Mutations in an antibody Fv against a RelE family toxin

Our target was a Streptomyces RelE family toxin from a type II toxin-antitoxin system: MASTPRFTTTAQSALHALSPDVLQRYWTEIQSIAADPYGKGRPLRGIEDPYDRVLSFGDGWIRYSVRPLEEPEVLITDLDWYTL

Our starting antibody Fv, with VH and VL each numbered sequentially, was: VH: QVQLVQSGAEVKKPGASVKVSCKASGYTFTDHFINWVRQATGQGLEWMGGMFPFFDLKGYAQKFQGRVTMTTNTAISTAYMELSSLRSEDTAVYYCVRGSHKTIDGELLLFSDPWGQGTLVTVSS VL: QSVLTQPPSASGTPGQRVTISCSGSSSNIGSKGVSWYQQLPGTAPKLLIYSNNYRRSGVPDRFSGSKSGTSASLAIGGLQSEDEADYYCAAGDSSSNNWTVFGGGTRLTVL

Backbone model:
């Protein structure tokens, strides 16, 4: 089972700026990453770095890193969303 | 079974403070918003503020800013709302409410369920 | 006082269909899902409808919700005496510090 995800200061600040409904959506996506760290998203810089990853959904994205332990550890490093 | 159980009724004098507790059970406390809504006798529902416990993230309605403090103890799945400098117009039933969600066909649907049973706070001189 | 506007009262006879309106703005009903709550005397509100037209599990299908533009409506078909209650609409709001805004409530009387 995946560990509880951790968050950088950058990611926490971005989450705190979201409206409640958007934050709830991000939380759901973050939990899906934690449950399947290598099956969600894609390597940001290609297959040679499978650990620095991004998940895109709707008008938003999440960047995260995965430590390759027996129980993979997820660090949420950045995120953003578009309001129009 | 998801439940929110609140502390008992309170009688206070003007100028005092009240702290209402809301114990959650039957779900992962840190995955959902907790909101506080009050209702004066014969009046409508009024949102006071809310929290997302995992991040200790809070938002207060401007009307209550400076008088309300919302906290949680995640170890015991309990939310608290404290209202200070009480006045007679603060006499109301205070509800805690879970911000719930459900995904249907990739769409995230939001709703407020369940509600606590309510806590009557009476402020009288 | 209330951000969303509901008629203060409504009435019907058993078997009839009654509708309760809820009027808002682009910052709430126009862009956010609408919920409806039933409040029986002396009790906490109970969720009936969420996200405009989804019924909570256990709510009879004679309750239905709809939304058009910045207005929403709750319809109660086959009116029964136990439907006598206060009804509130609610929505999220993007224009204020308030995460949720409510209607002023509609008292439904079953004659």
């Amino acid at each position: 089972m995946a560990s509880t995800p951790r968050f950088t200061t950058t990611a926490q600040s971005a989450l705190h700026a979201l409206s409640p409904d958007v934050l709830q959506r991000y939380w759901t996506e973050i939990q899906s990453i934690a449950a399947d760290p290598y099956g969600k998203g894609r390597p940001l810089r290609g297959i040679e770095d499978p650990y620095d990853r991004v998940l895109s959904f709707g008008d938003g994205w999440i960047r995260y890193s995965v430590r390759p332990l027996e129980e993979p550890e997820v660090l949420i490093t950045d995120l953003d969303w578009y309001t129009l | 079974q998801v439940q929110l159980v609140q502390s008992g009724a309170e009688v206070k004098k003007p100028g005092a403070s009240v702290k209402v507790s809301c114990k959650a059970s039957g779900y992962t406390f840190t995955d959902h918003f907790i909101n506080w809504v009050r209702q004066a006798t014969g009046q409508g529902l009024e949102w006071m503020g809310g929290m997302f416990p995992f991040f200790d993230l809070k938002g207060y309605a401007q009307k209550f800013q400076g008088r309300v403090t919302m906290t949680t103890n995640t170890a015991i799945s309990t939310a608290y709302m404290e209202l200070s400098s009480l006045r007679s117009e603060d006499t109301a039933v205070y509800y805690c409410v879970r911000g719930s969600h459900k995904t249907i066909d990739g769409e995230l649907l939001l709703f407020s369920d369940p509600w606590g049973q309510g806590t009557l706070v009476t402020v009288s001189s | 006082q209330s951000v969303l506007t509901q008629p203060p009262s409504a009435s019907g006879t058993p078997g009839q269909r009654v509708t309760i309106s809820c009027s808002g703005s682009s910052s709430n009903i126009g862009s956010k899902g609408v919920s409806w709550y039933q409040q029986l005397p002396g009790t906490a509100p109970k969720l009936l409808i969420y996200s405009n037209n989804y019924r909570r599990s256990g709510v009879p299908d004679r309750f239905s919700g709809s939304k058009s533009g910045t207005s929403a409506s709750l319809a109660i078909g086959g009116l029964q005496s136990e439907d006598e209650a206060d009804y509130y609409c609610a929505a999220g709001d993007s224009s204020s510090n308030n995460w949720t805004v409510f209607g002023g409530g509609t008292r439904l009387t079953v004659l």

Every structure and outcome here came from a model's prediction, and none from an experiment.

The first mutant was VH p.Thr30Ala, in CDR-H1, where the threonine only grazed target Trp27. It ranked worse than the starting design, which remained the current lead. The model could not place the mutant with confidence. So faint a contact hardly explained that, and perhaps the threonine helped shape its loop.

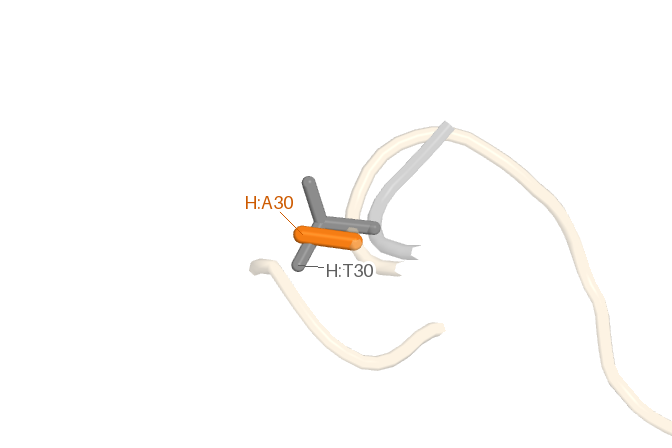
VH p.Thr30Ala is shown with the old side chain gray and the new one orange; target residues, blue in these close-ups, are too distant to appear here. In every panel, a dashed line is a polar contact in that particular model; the discussion ignores those that don't recur across predictions.

Along the same loop, VH p.Phe33Lys replaced a ring that rested against target Pro20 and Leu23. This was computed to be highly unfavorable, and the phenylalanine stayed. No reliable binding position emerged. A flexible, charged lysine was probably a poor partner for those nonpolar side chains.

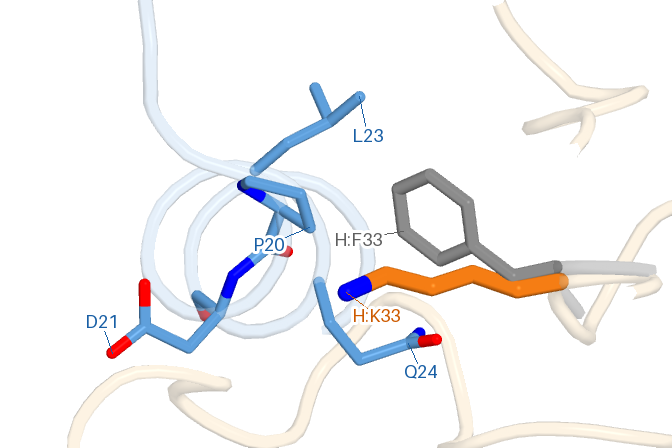
VH p.Phe33Lys is overlaid on the earlier design's pose, beside target Pro20, Asp21, Leu23 and Gln24.

In CDR-H2, VH p.Phe52His changed a residue that lay against target Leu23 and Trp27. The mutant ranked far worse and was dropped. Its placement on the target was uncertain. Histidine is aromatic but smaller and more polar than phenylalanine, so a ring alone was apparently not enough.

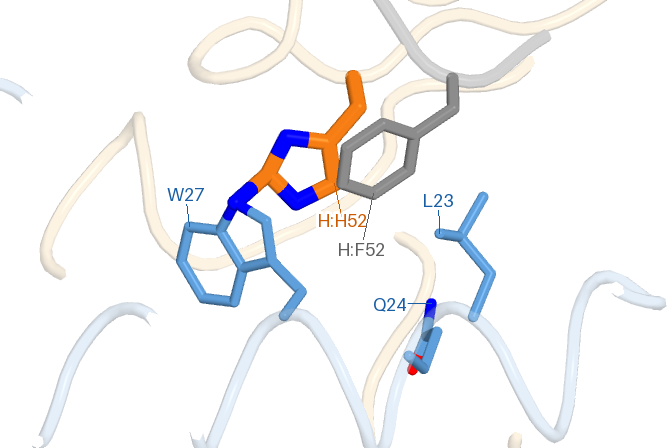
VH p.Phe52His is shown with target Leu23, Gln24 and Trp27.

Next came VH p.His101Tyr, in CDR-H3, where the histidine touched target Gln24 and formed a hydrogen bond with it. The mutation was expected to help, and this mutant became the current lead. Tyrosine lost the hydrogen bond but stayed against Gln24 and also reached target Thr28. Those residues lie about a helical turn apart, and covering both may have been worth more than the bond.

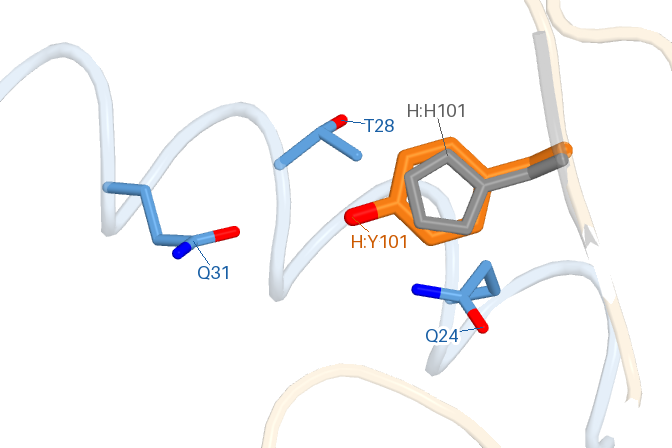
VH p.His101Tyr appears beside target Gln24, Thr28 and Gln31.

On that background, VH p.Leu109Lys + p.Ser112Phe changed two CDR-H3 residues that had no lasting contact with the target. The pair ranked better, and both were carried forward. Neither new side chain engaged the target consistently, so contacts did not explain the gain. An effect on loop shape was possible, but neither mutation could be credited alone.

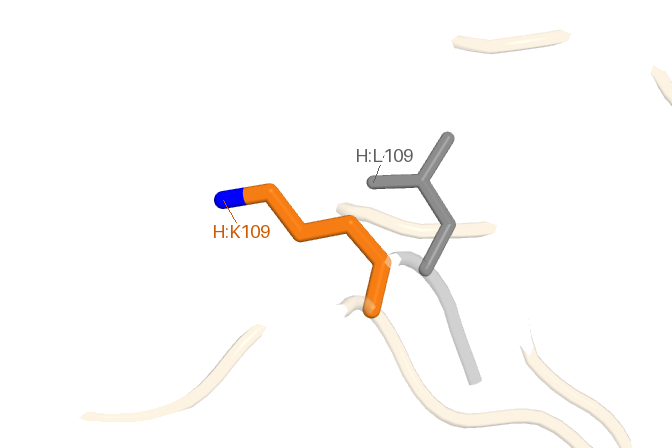
VH p.Leu109Lys is shown with no target residue near enough to draw.

VH p.Tyr101Trp then enlarged the ring lying across target Gln24 and Thr28. This was computed to be unfavorable, so the current lead kept its tyrosine. Tryptophan touched the same residues, which left the reason unclear. Its extra bulk may have fitted less comfortably while reaching nothing new.

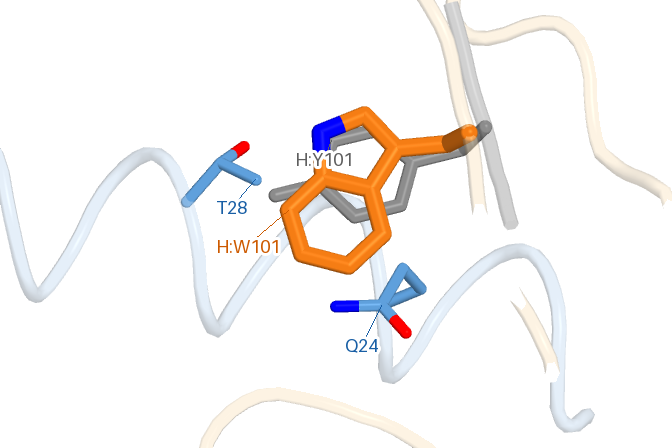
VH p.Tyr101Trp is drawn with target Gln24 and Thr28.

Nearby in CDR-H3, VH p.Thr103Ile replaced a threonine that had no regular partner on the target. The mutant ranked better and took over as the current lead. Isoleucine just brushed target Thr28. It keeps threonine's branched shape while trading the hydroxyl for more hydrocarbon, which may have suited the edge of the interface.

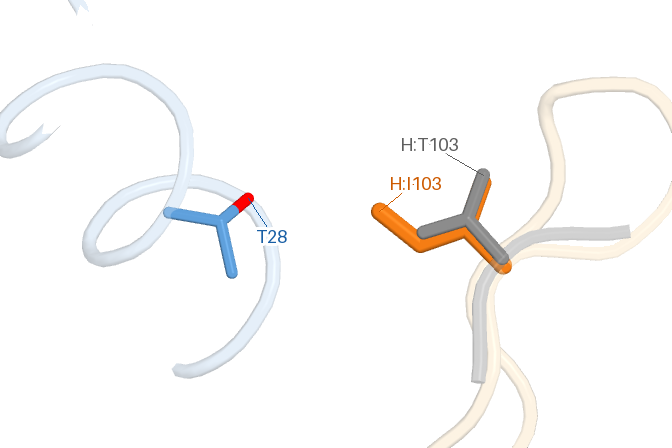
VH p.Thr103Ile is shown near target Thr28.

Back in CDR-H2, VH p.Phe55Met exchanged a ring nestled among target Phe7, Leu15 and Trp27. The change was expected to hurt badly and was not kept. Methionine touched Leu15 and His16 but lost Phe7 and Trp27. Elsewhere, VH Asp31 gained a hydrogen bond to target Gln31, VH Phe33 met target Gln24, and VH Leu110 lost target Pro20. The added contacts apparently could not make up for the lost packing, particularly between aromatic rings.

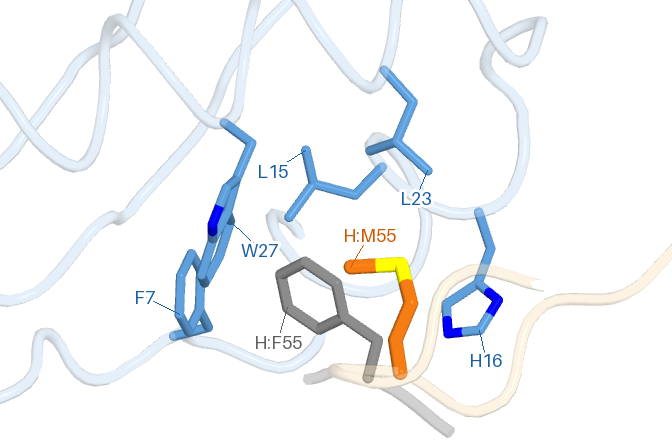
VH p.Phe55Met appears among target Phe7, Leu15, His16, Leu23 and Trp27.

In CDR-H1, VH p.Asp31Asn altered a residue that made a backbone hydrogen bond to target Gln24, and both leaned on and hydrogen-bonded to target Trp27. It ranked about the same, and the current lead stood. Asparagine preserved all these interactions, suggesting that shape and hydrogen bonding mattered more here than negative charge.

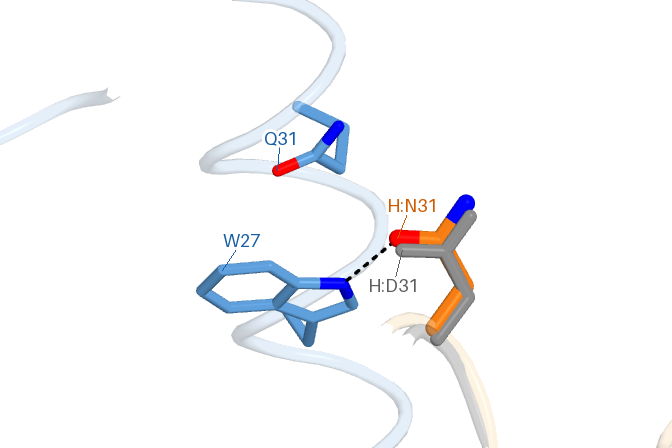
VH p.Asp31Asn is shown with target Trp27 and Gln31.

Over in CDR-L2, VL p.Arg56Pro replaced an arginine with no persistent target contact. The mutation was computed to be roughly neutral and was not carried forward. Proline made no stable contact either, which probably explained why so drastic a chemical change mattered so little.

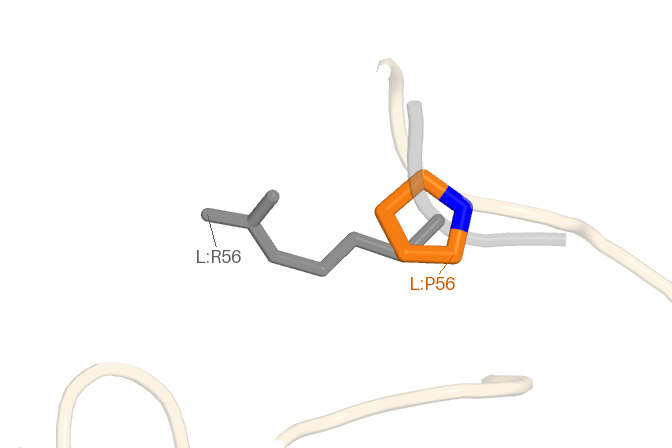
VL p.Arg56Pro is shown with no target residue within drawing range.

The next mutant combined VH p.Tyr101Leu + VL p.Ser31Gly. The tyrosine had covered target Gln24 and Thr28, while the serine, in CDR-L1, had no consistent contact. Together the mutations ranked far worse, and both were discarded. The model found no dependable arrangement for the complex. Losing the tyrosine ring was a plausible cause, but glycine could also have loosened CDR-L1, and the effects could not be separated.

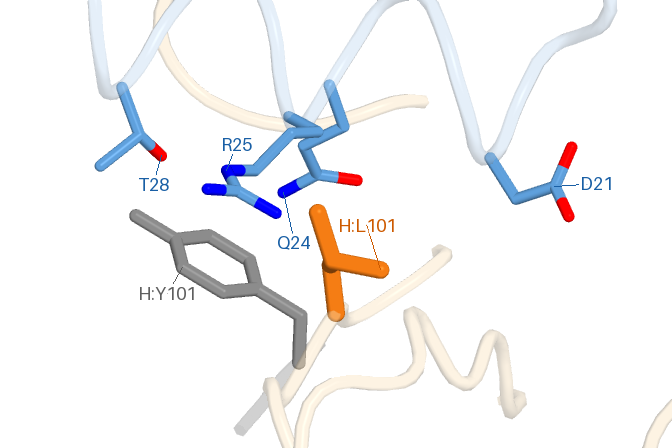
VH p.Tyr101Leu is drawn with target Asp21, Gln24, Arg25 and Thr28.

VH p.Phe52Leu returned to the CDR-H2 ring that sat against target Leu23 and Trp27. It was computed to be strongly unfavorable, leaving the current lead unchanged. The mutant could not be positioned reliably. Leucine kept the nonpolar character and histidine had kept a ring, so this site seemed to need both together.

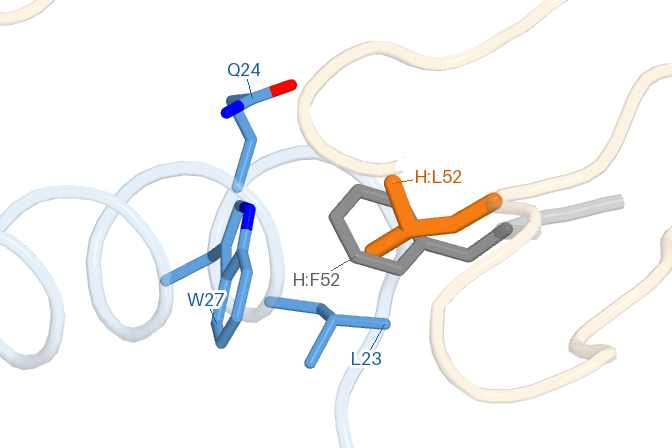
VH p.Phe52Leu appears beside target Leu23, Gln24 and Trp27.

With VH p.Asp31Leu, a nonpolar side chain replaced the CDR-H1 aspartate that had hydrogen bonds to target Gln24 and Trp27. This was expected to hurt greatly, and aspartate was retained. The predicted complex was too uncertain to show new contacts. Since asparagine had been tolerated, the likely problem was losing a polar group able to bond with Trp27.

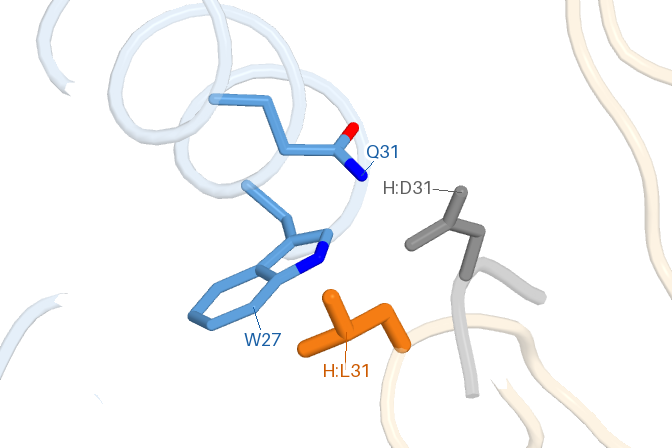
VH p.Asp31Leu is shown beside target Trp27 and Gln31.

At the base of CDR-H3, VH p.Gly99Asn added a side chain where glycine had only skimmed target Gln24. The mutation was computed to be favorable and joined the current lead. Asparagine had no sustained target contact, so the interface offered no direct explanation. It may have steadied the loop, being less flexible than glycine.

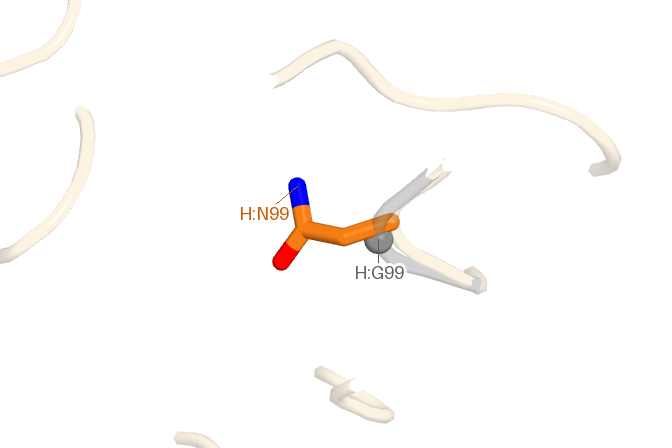
VH p.Gly99Asn is shown with no target residue close enough to include.

VH p.Phe52Asn put a small amide in place of the CDR-H2 ring contacting target Leu23 and Trp27. It ranked far worse and was set aside. Again the model settled on no trustworthy placement. As with histidine and leucine, the likely cost was the loss of a broad, nonpolar aromatic face.

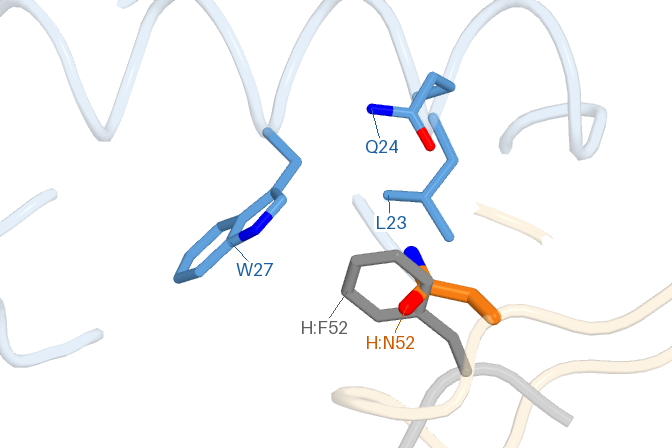
VH p.Phe52Asn is drawn with target Leu23, Gln24 and Trp27.

The best design overall carried VH p.Gly99Asn + p.His101Tyr + p.Thr103Ile + p.Leu109Lys + p.Ser112Phe, with VL unchanged. It ranked far better than the start, and its interface was predicted with confidence. In that complex, target Arg25 lay against VH Ile103 and formed a hydrogen bond with the backbone of VH Gly106.

Its sequence was: VH: QVQLVQSGAEVKKPGASVKVSCKASGYTFTDHFINWVRQATGQGLEWMGGMFPFFDLKGYAQKFQGRVTMTTNTAISTAYMELSSLRSEDTAVYYCVRNSYKIIDGELKLFFDPWGQGTLVTVSS VL: QSVLTQPPSASGTPGQRVTISCSGSSSNIGSKGVSWYQQLPGTAPKLLIYSNNYRRSGVPDRFSGSKSGTSASLAIGGLQSEDEADYYCAAGDSSSNNWTVFGGGTRLTVL

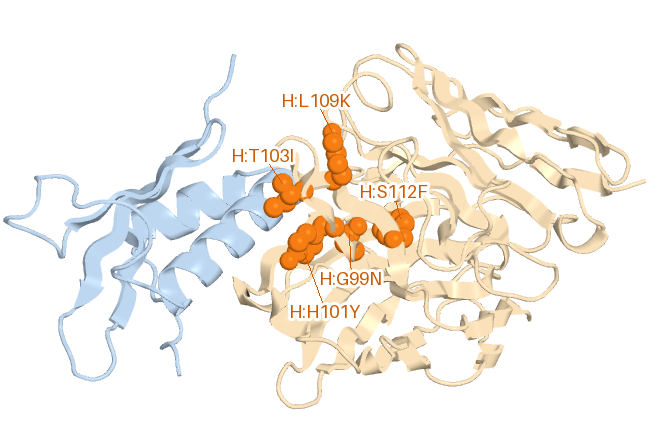
The whole final complex is shown with the target pale blue, the binder pale orange and the side chains that differ from the start as orange spheres.

So what did this target want from a binder? The predictions favored phenylalanines at VH 33, 52 and 55, covering the nonpolar surface formed by target Phe7, Leu15, Pro20, Leu23 and Trp27. At VH 31 they favored a small hydrogen-bonding partner for Trp27, either aspartate or asparagine. Along target Gln24, Arg25 and Thr28, they preferred tyrosine at VH 101 and isoleucine at VH 103. VH Asn99 and the VH Lys109 and Phe112 pair seemed to help indirectly. VH Phe54, Leu57, Leu108 and Leu110 and VL Trp99 added packing, and VL Lys32 formed a salt bridge with target Asp21, though none of these was varied. The changes the predictions argued against were replacing the phenylalanines at VH 33, 52 or 55, making VH 30 or 31 nonpolar, and enlarging VH 101 to tryptophan.